Interviewer: The target is protein MbtH from Betaproteobacteria: MSNLFDLPDGEFMVLRNQQGSHSLWPCAIAVPAGWSVAHGPAPRQDCTRYIETIWRDMRPEHIAA

The starting nanobody, numbered sequentially along its chain, is: DVQLVESGGGLVQPGGSLRLSCAASGFVSSLDKMGWFRQAPGKEREFIGSIRLSNGETFYAVSEKGRFTISRDNSKNTLYLQMNSLRPEDTAVYYCAAGRRYFGLTIEFYWGQGTLVTVSS

Predicted complex (target, then binder):
């Protein structure tokens, strides 16, 4: 069975906890306690791009908001 | 899992310099980047710059205009911020941050408790 994180057509979201960690998460799996939705539901590529932006940035676009 | 302890803050006259240090300990072998932020009274936390730990590549916020330099110890467990030509506007609590990444699925950031820099006559 393929890993749910490897399914290209599945809907995903980006979760965030109070510590500021971010994680790619399949929408089919319930959101764990302590996490909230930061982005999505959206295709995996959109969620991965969102994470890449946050990761690259320690960058100003979050400061501008 | 990762502990960051800043030091080197204090009082300095306008035009002066300070070097801040950040010691990282705990599970540090998989950290990917470290960086510096600051928060002045009544303002939101502001990014200063970061360094990629694998190759030493640095990135700075445009507002710093070359007055601040990020460097690290050869061991890669200590991060430095050299601050020159300090102004009263640089008064803030300065925070060290570190980031870890697990194969694109999860990113984690860790923060220190901060060190106060006061620039005043």

Designer: None of these binders has been made or assayed; structures and binding effects alike are predictions.

Interviewer: The first round swaps Arg101 to Leu and Gly104 to Ser in the nanobody's CDR3 loop. Should this pair be avoided?

Designer: Yes, predicted binding drops. Arg101 forms a salt bridge with target Glu52 and rests against target Trp55, while Gly104 only grazes target Ile51. Losing the charge may hurt, but the variant has no reliable pose to confirm that.

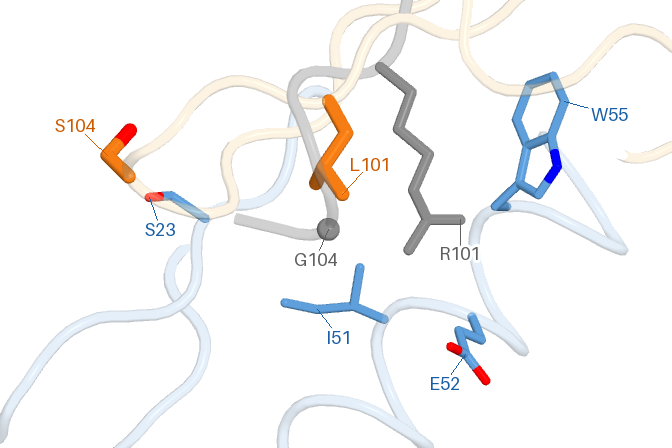
Arg101 to Leu and Gly104 to Ser, with old side chains gray, new ones orange, and target Ser23, Ile51, Glu52 and Trp55 blue. Throughout, dashed lines are the polar contacts of just the one model drawn; some don't hold up in repeat predictions, and the text doesn't count them.

Interviewer: How do Gly99 to Ala, Arg100 to Ser and Gly104 to Ser affect the thermodynamic favourability of binding?

Designer: It is predicted to go down. All three original residues touch the target lightly, Gly99 at its Trp55 and Met58. They may support the loop's shape, though the new contacts are uncertain.

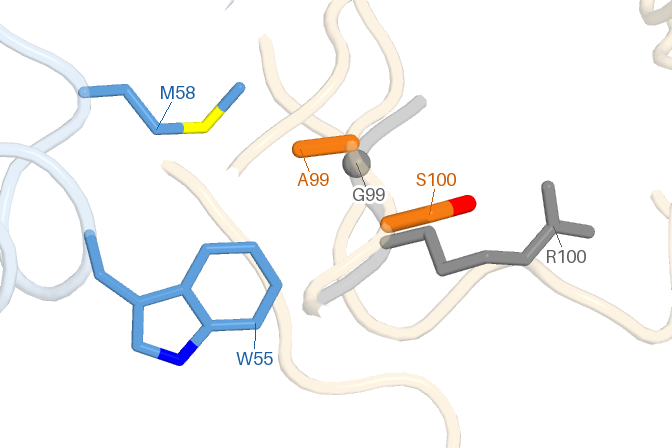
Gly99 to Ala and Arg100 to Ser beside target Trp55 and Met58.

Interviewer: Can Leu105 to Met be regarded as beneficial?

Designer: No, it is inconsequential in the prediction, so the starting design stays. Methionine keeps the backbone hydrogen bond with target Leu24 and reaches target Thr48 and Ile51, but a hydrogen bond to target Ser23 goes. These changes may cancel.

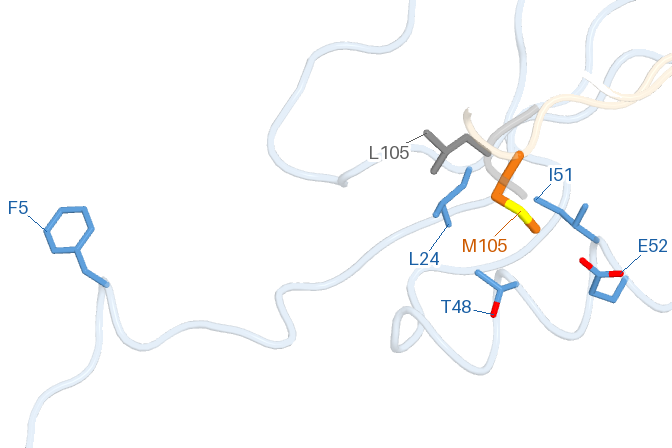
Leu105 to Met among target Phe5, Leu24, Thr48 and Ile51.

Interviewer: Should Gly99 to Trp be avoided?

Designer: Yes, modelled binding weakens, and no clear pose emerges. Glycine lies close to target Trp55 and Met58, where there may be no room for a bulky ring.

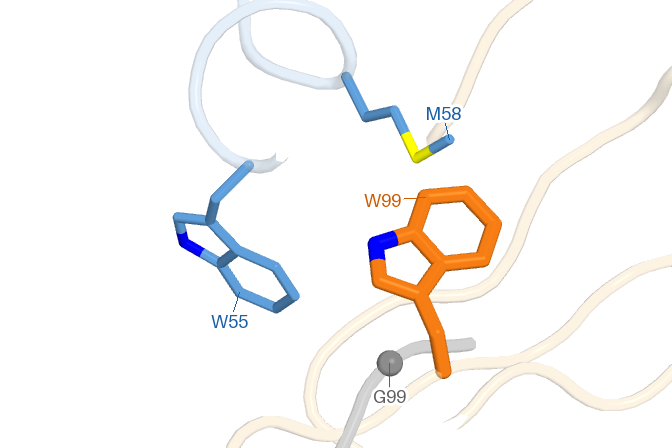
Gly99 to Trp beside target Trp55 and Met58.

Interviewer: What does Ile107 to Leu do to the favourability of binding?

Designer: It goes down in the prediction. Ile107 pairs its backbone with target His22 and nestles against target Ile51, Ile54 and Trp55. Leucine is similarly hydrophobic but branches differently, which may fit this design poorly. Its placement is unresolved.

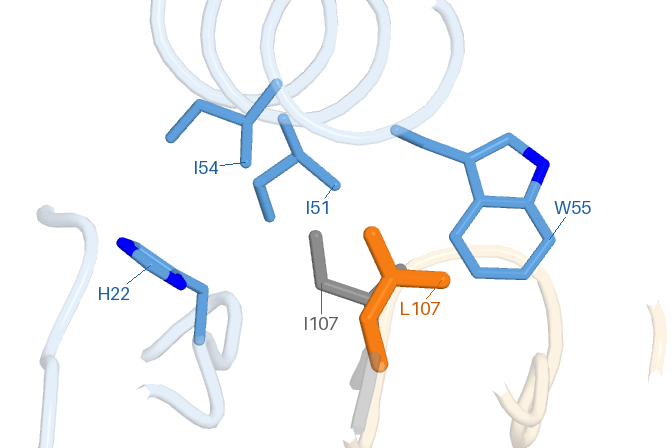
Ile107 to Leu, overlaid on the earlier pose, with target His22, Ile51, Ile54 and Trp55.

Interviewer: Do Gly99 to Ala and Arg100 to Ser, by themselves, help engage the target?

Designer: No, they are predicted to be detrimental, so this pair hurts even without Ser104. The original light contacts around target Trp55 don't explain why.

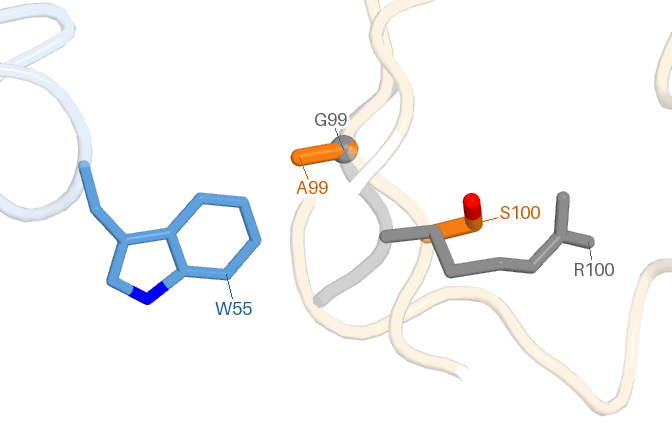
Gly99 to Ala and Arg100 to Ser, overlaid on the earlier pose, with target Trp55.

Interviewer: Should one avoid combining Gly99 to Val, Arg100 to Val and Arg101 to Gly?

Designer: Yes, predicted binding drops sharply, leaving no dependable pose. The swaps remove the charge that pairs with target Glu52 and probably alter the loop's flexibility, but none can be blamed individually.

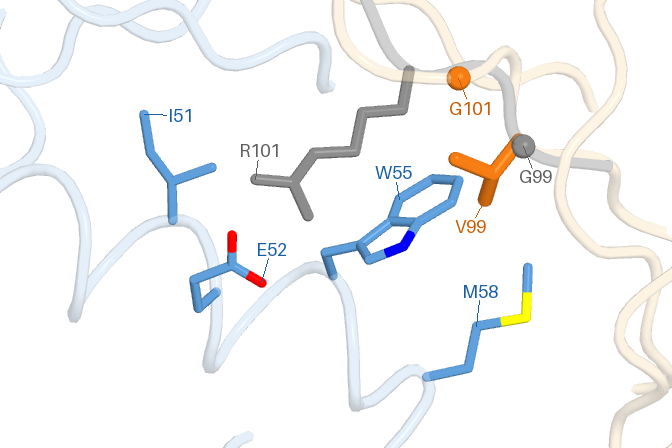
Arg101 to Gly and Gly99 to Val, overlaid on the earlier pose, with target Glu52, Trp55 and Met58.

Interviewer: How does binding respond to Gly99 to Ala with Leu105 to Met?

Designer: Its computed favourability falls, and the contacts become uncertain. Since Met105 alone is neutral, suspicion rests on Ala99: even a methyl group may crowd the loop near target Trp55.

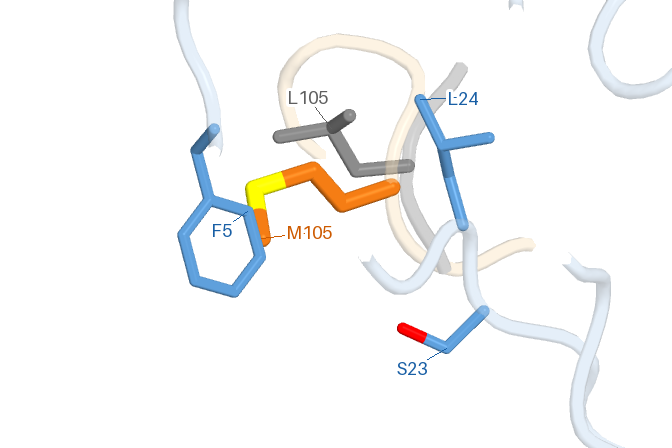
Leu105 to Met with target Phe5, Ser23 and Leu24.

Interviewer: Is Arg101 to Leu with Glu108 to Thr beneficial?

Designer: No, it is expected to be detrimental. Glu108 only brushes target Ser21 and Trp55, whereas leucine cannot replace Arg101's salt bridge. That loss is a plausible cause, though neither swap is isolated here.

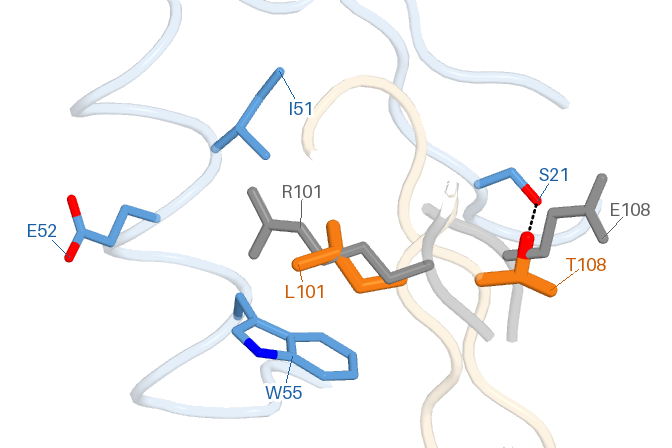
Arg101 to Leu and Glu108 to Thr with target Ser21, Glu52 and Trp55.

Interviewer: Should Arg100 to Val, Glu108 to Trp and Phe109 to Ser be avoided as a set?

Designer: Yes, modelled binding falls steeply. Phe109 lies against target Ile54, Trp55 and Met58, a hydrophobic patch that small, polar serine would probably leave uncovered. With three swaps and no trustworthy pose, that remains an inference.

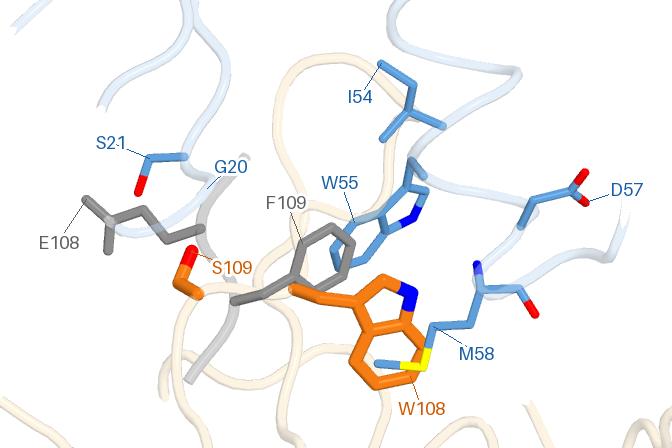
Phe109 to Ser and Glu108 to Trp, overlaid on the earlier pose, with target Ser21, Ile54, Trp55 and Met58.

Interviewer: How is favourability affected by Asn55 to Asp in CDR2, together with Gly104 to Ser and Leu105 to Met?

Designer: It is predicted to go up, making this the best design so far. Met105 meets target Phe5 and keeps the backbone bond to target Leu24, though not the one to Ser23. Binder Phe109 gains a backbone hydrogen bond to target Ser21. Ser104 only skims target Thr48 and Ile51, and position 55 has no steady contact before or after. The credit belongs to the combination.

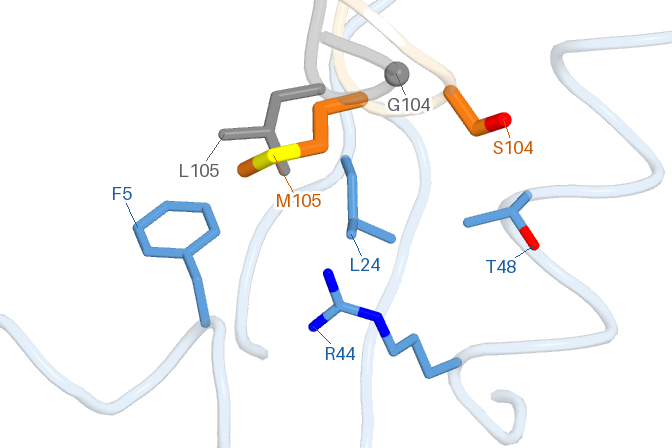
Leu105 to Met and Gly104 to Ser with target Phe5, Leu24, Arg44 and Thr48.

Interviewer: On that design, can Glu108 to Thr be considered beneficial?

Designer: No, predicted binding is about the same, and the swap is not kept. Threonine turns a glancing contact with target Ser21 into packing and a hydrogen bond, but Phe109 loses its bond to that serine, apparently an even trade.

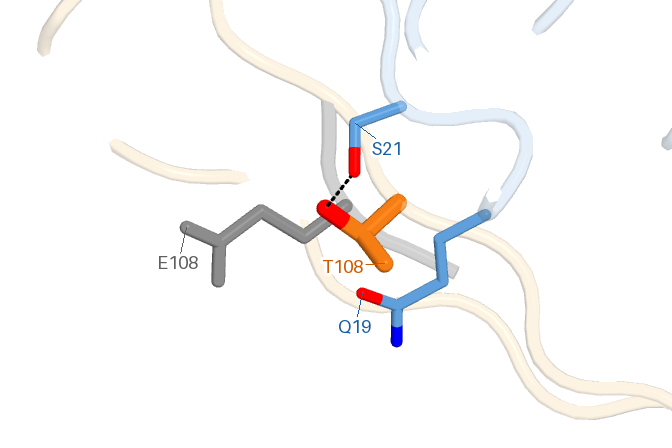
Glu108 to Thr beside target Gln19 and Ser21.

Interviewer: Should Ala97 to Met with Glu108 to Thr be avoided?

Designer: No, it boosts predicted binding, and both swaps carry forward. Thr108 makes the same hydrogen bond trade, while Met97 settles against target Met58, which alanine hardly reaches. Since Thr108 alone is neutral, the longer hydrophobic side chain at 97 probably supplies the gain.

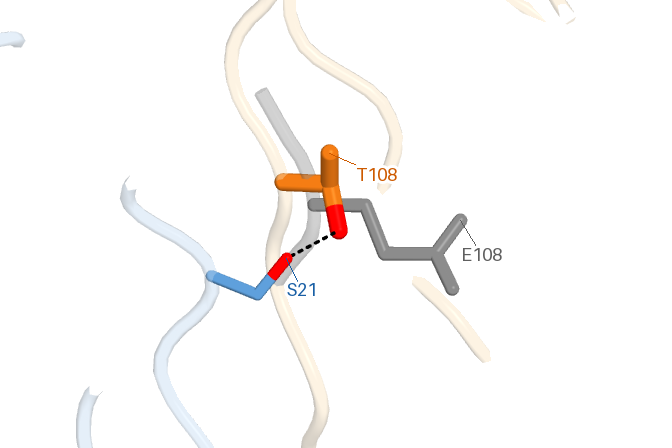
Glu108 to Thr beside target Ser21.

Interviewer: What happens to favourability with Arg101 to Lys and Ile107 to Tyr?

Designer: It goes far down in the prediction, with no settled pose. Lysine keeps the charge but may not match arginine's fit against target Glu52 and Trp55. Tyrosine may be too large for the site by target Ile51 and Ile54. Either could be responsible.

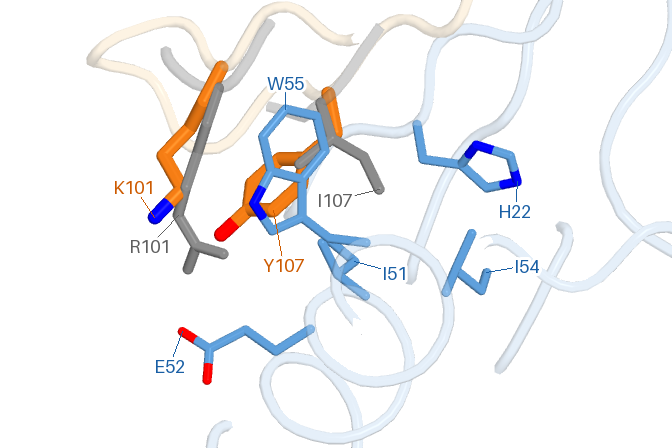
Ile107 to Tyr and Arg101 to Lys with target His22, Ile51, Glu52, Ile54 and Trp55.

Interviewer: Does Phe109 to Trp benefit engagement of the target?

Designer: Yes, it is predicted to, giving the best design so far. The pose shifts. Trp109 leaves target Ile54, keeps Trp55 and Met58, reaches Gly20 and Ile63, and hydrogen bonds to Gly20 and Ser21. Binder Phe37 also gains target Pro60 and Ile63. This broader coverage seems to outweigh losses, including binder Thr106's bond to target Ser23 and Ile107's packing against target His22.

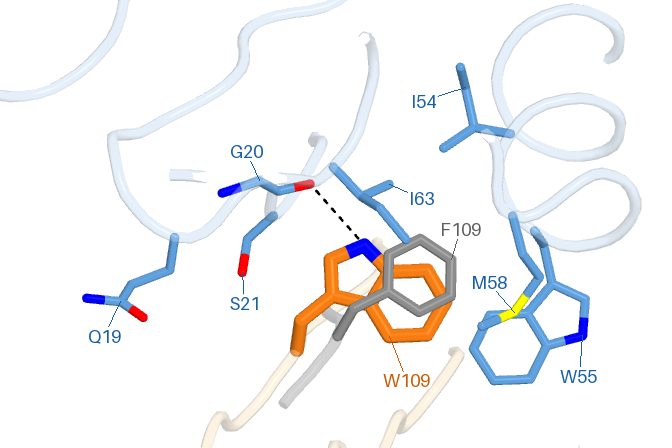
Phe109 to Trp among target Gly20, Ser21, Trp55, Met58 and Ile63.

Interviewer: Should Ile107 to Leu with Trp109 to Phe be avoided?

Designer: No, computed binding improves, and both are kept. Leu107 restores packing against target His22. Phe109 loses the hydrogen bond to target Gly20 but retains tryptophan's other contacts. Only Leu107 separates this from the design preceding Trp109, so a swap that hurts the starting nanobody helps here, perhaps because its surroundings and pose differ.

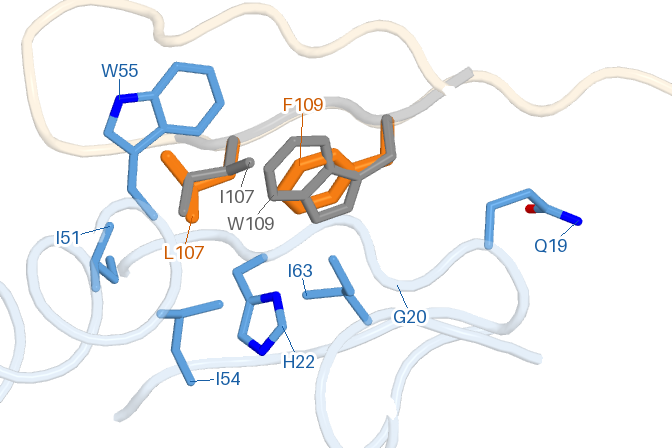
Trp109 to Phe and Ile107 to Leu with target Gly20, His22, Ile51, Trp55 and Ile63.

Interviewer: How do Met105 to Glu and Leu107 to Ser affect favourability?

Designer: It is predicted to plunge, so neither is kept. Met105 covers target Leu24, and Leu107 covers target His22, Ile51, Ile54 and Trp55. Charged or small polar replacements probably suit this largely hydrophobic surface poorly, although the variant cannot be placed reliably.

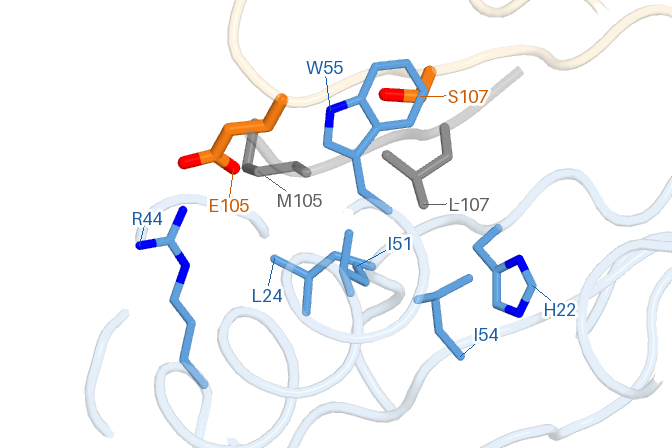
Leu107 to Ser and Met105 to Glu, overlaid on the earlier pose, with target His22, Leu24, Ile51, Ile54 and Trp55.

Interviewer: Which design is best overall?

Designer: The one carrying Asn55 to Asp, Ala97 to Met, Gly104 to Ser, Leu105 to Met, Ile107 to Leu and Glu108 to Thr. Its predicted binding is far better than the starting nanobody's, and its interface is modelled with confidence: DVQLVESGGGLVQPGGSLRLSCAASGFVSSLDKMGWFRQAPGKEREFIGSIRLSDGETFYAVSEKGRFTISRDNSKNTLYLQMNSLRPEDTAVYYCMAGRRYFSMTLTFYWGQGTLVTVSS

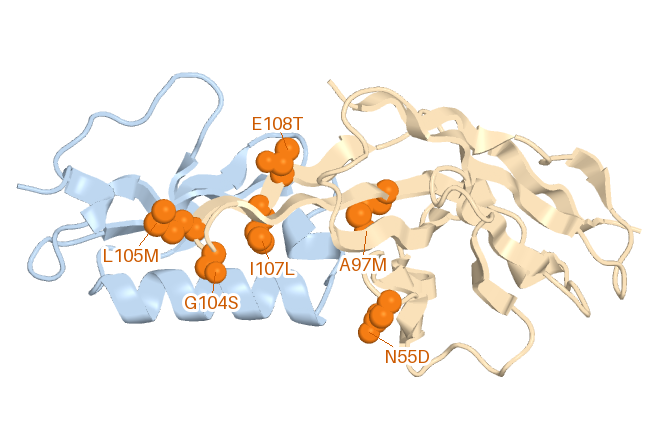
The final complex, with the target pale blue, the binder pale orange and the changed side chains as orange spheres.

Interviewer: What does this target want from a binder?

Designer: The predictions favour hydrophobic cover for the target's Ile51, Ile54, Trp55, Met58 and Ile63, plus backbone hydrogen bonds along its strand at Ser21, His22 and Leu24.

In the binder's CDR3, that means methionine at 97, methionine or leucine at 105, an aromatic ring at 109, and leucine or isoleucine at 107, depending on the surrounding design. Binder Asp32, Lys33 and Arg101 gather around target Trp55, although Arg101's salt bridge is absent from the final model. Framework residues Phe37, Arg45, Phe47 and Trp111 extend the interface over the target's Met58, Pro60, Ile63 and Ala64.

The predictions also favour keeping Gly99, Arg100 and Arg101, though the arginines are only ever changed alongside other residues. They disfavour combinations that put glutamate at 105, serine or tyrosine at 107, or serine at 109.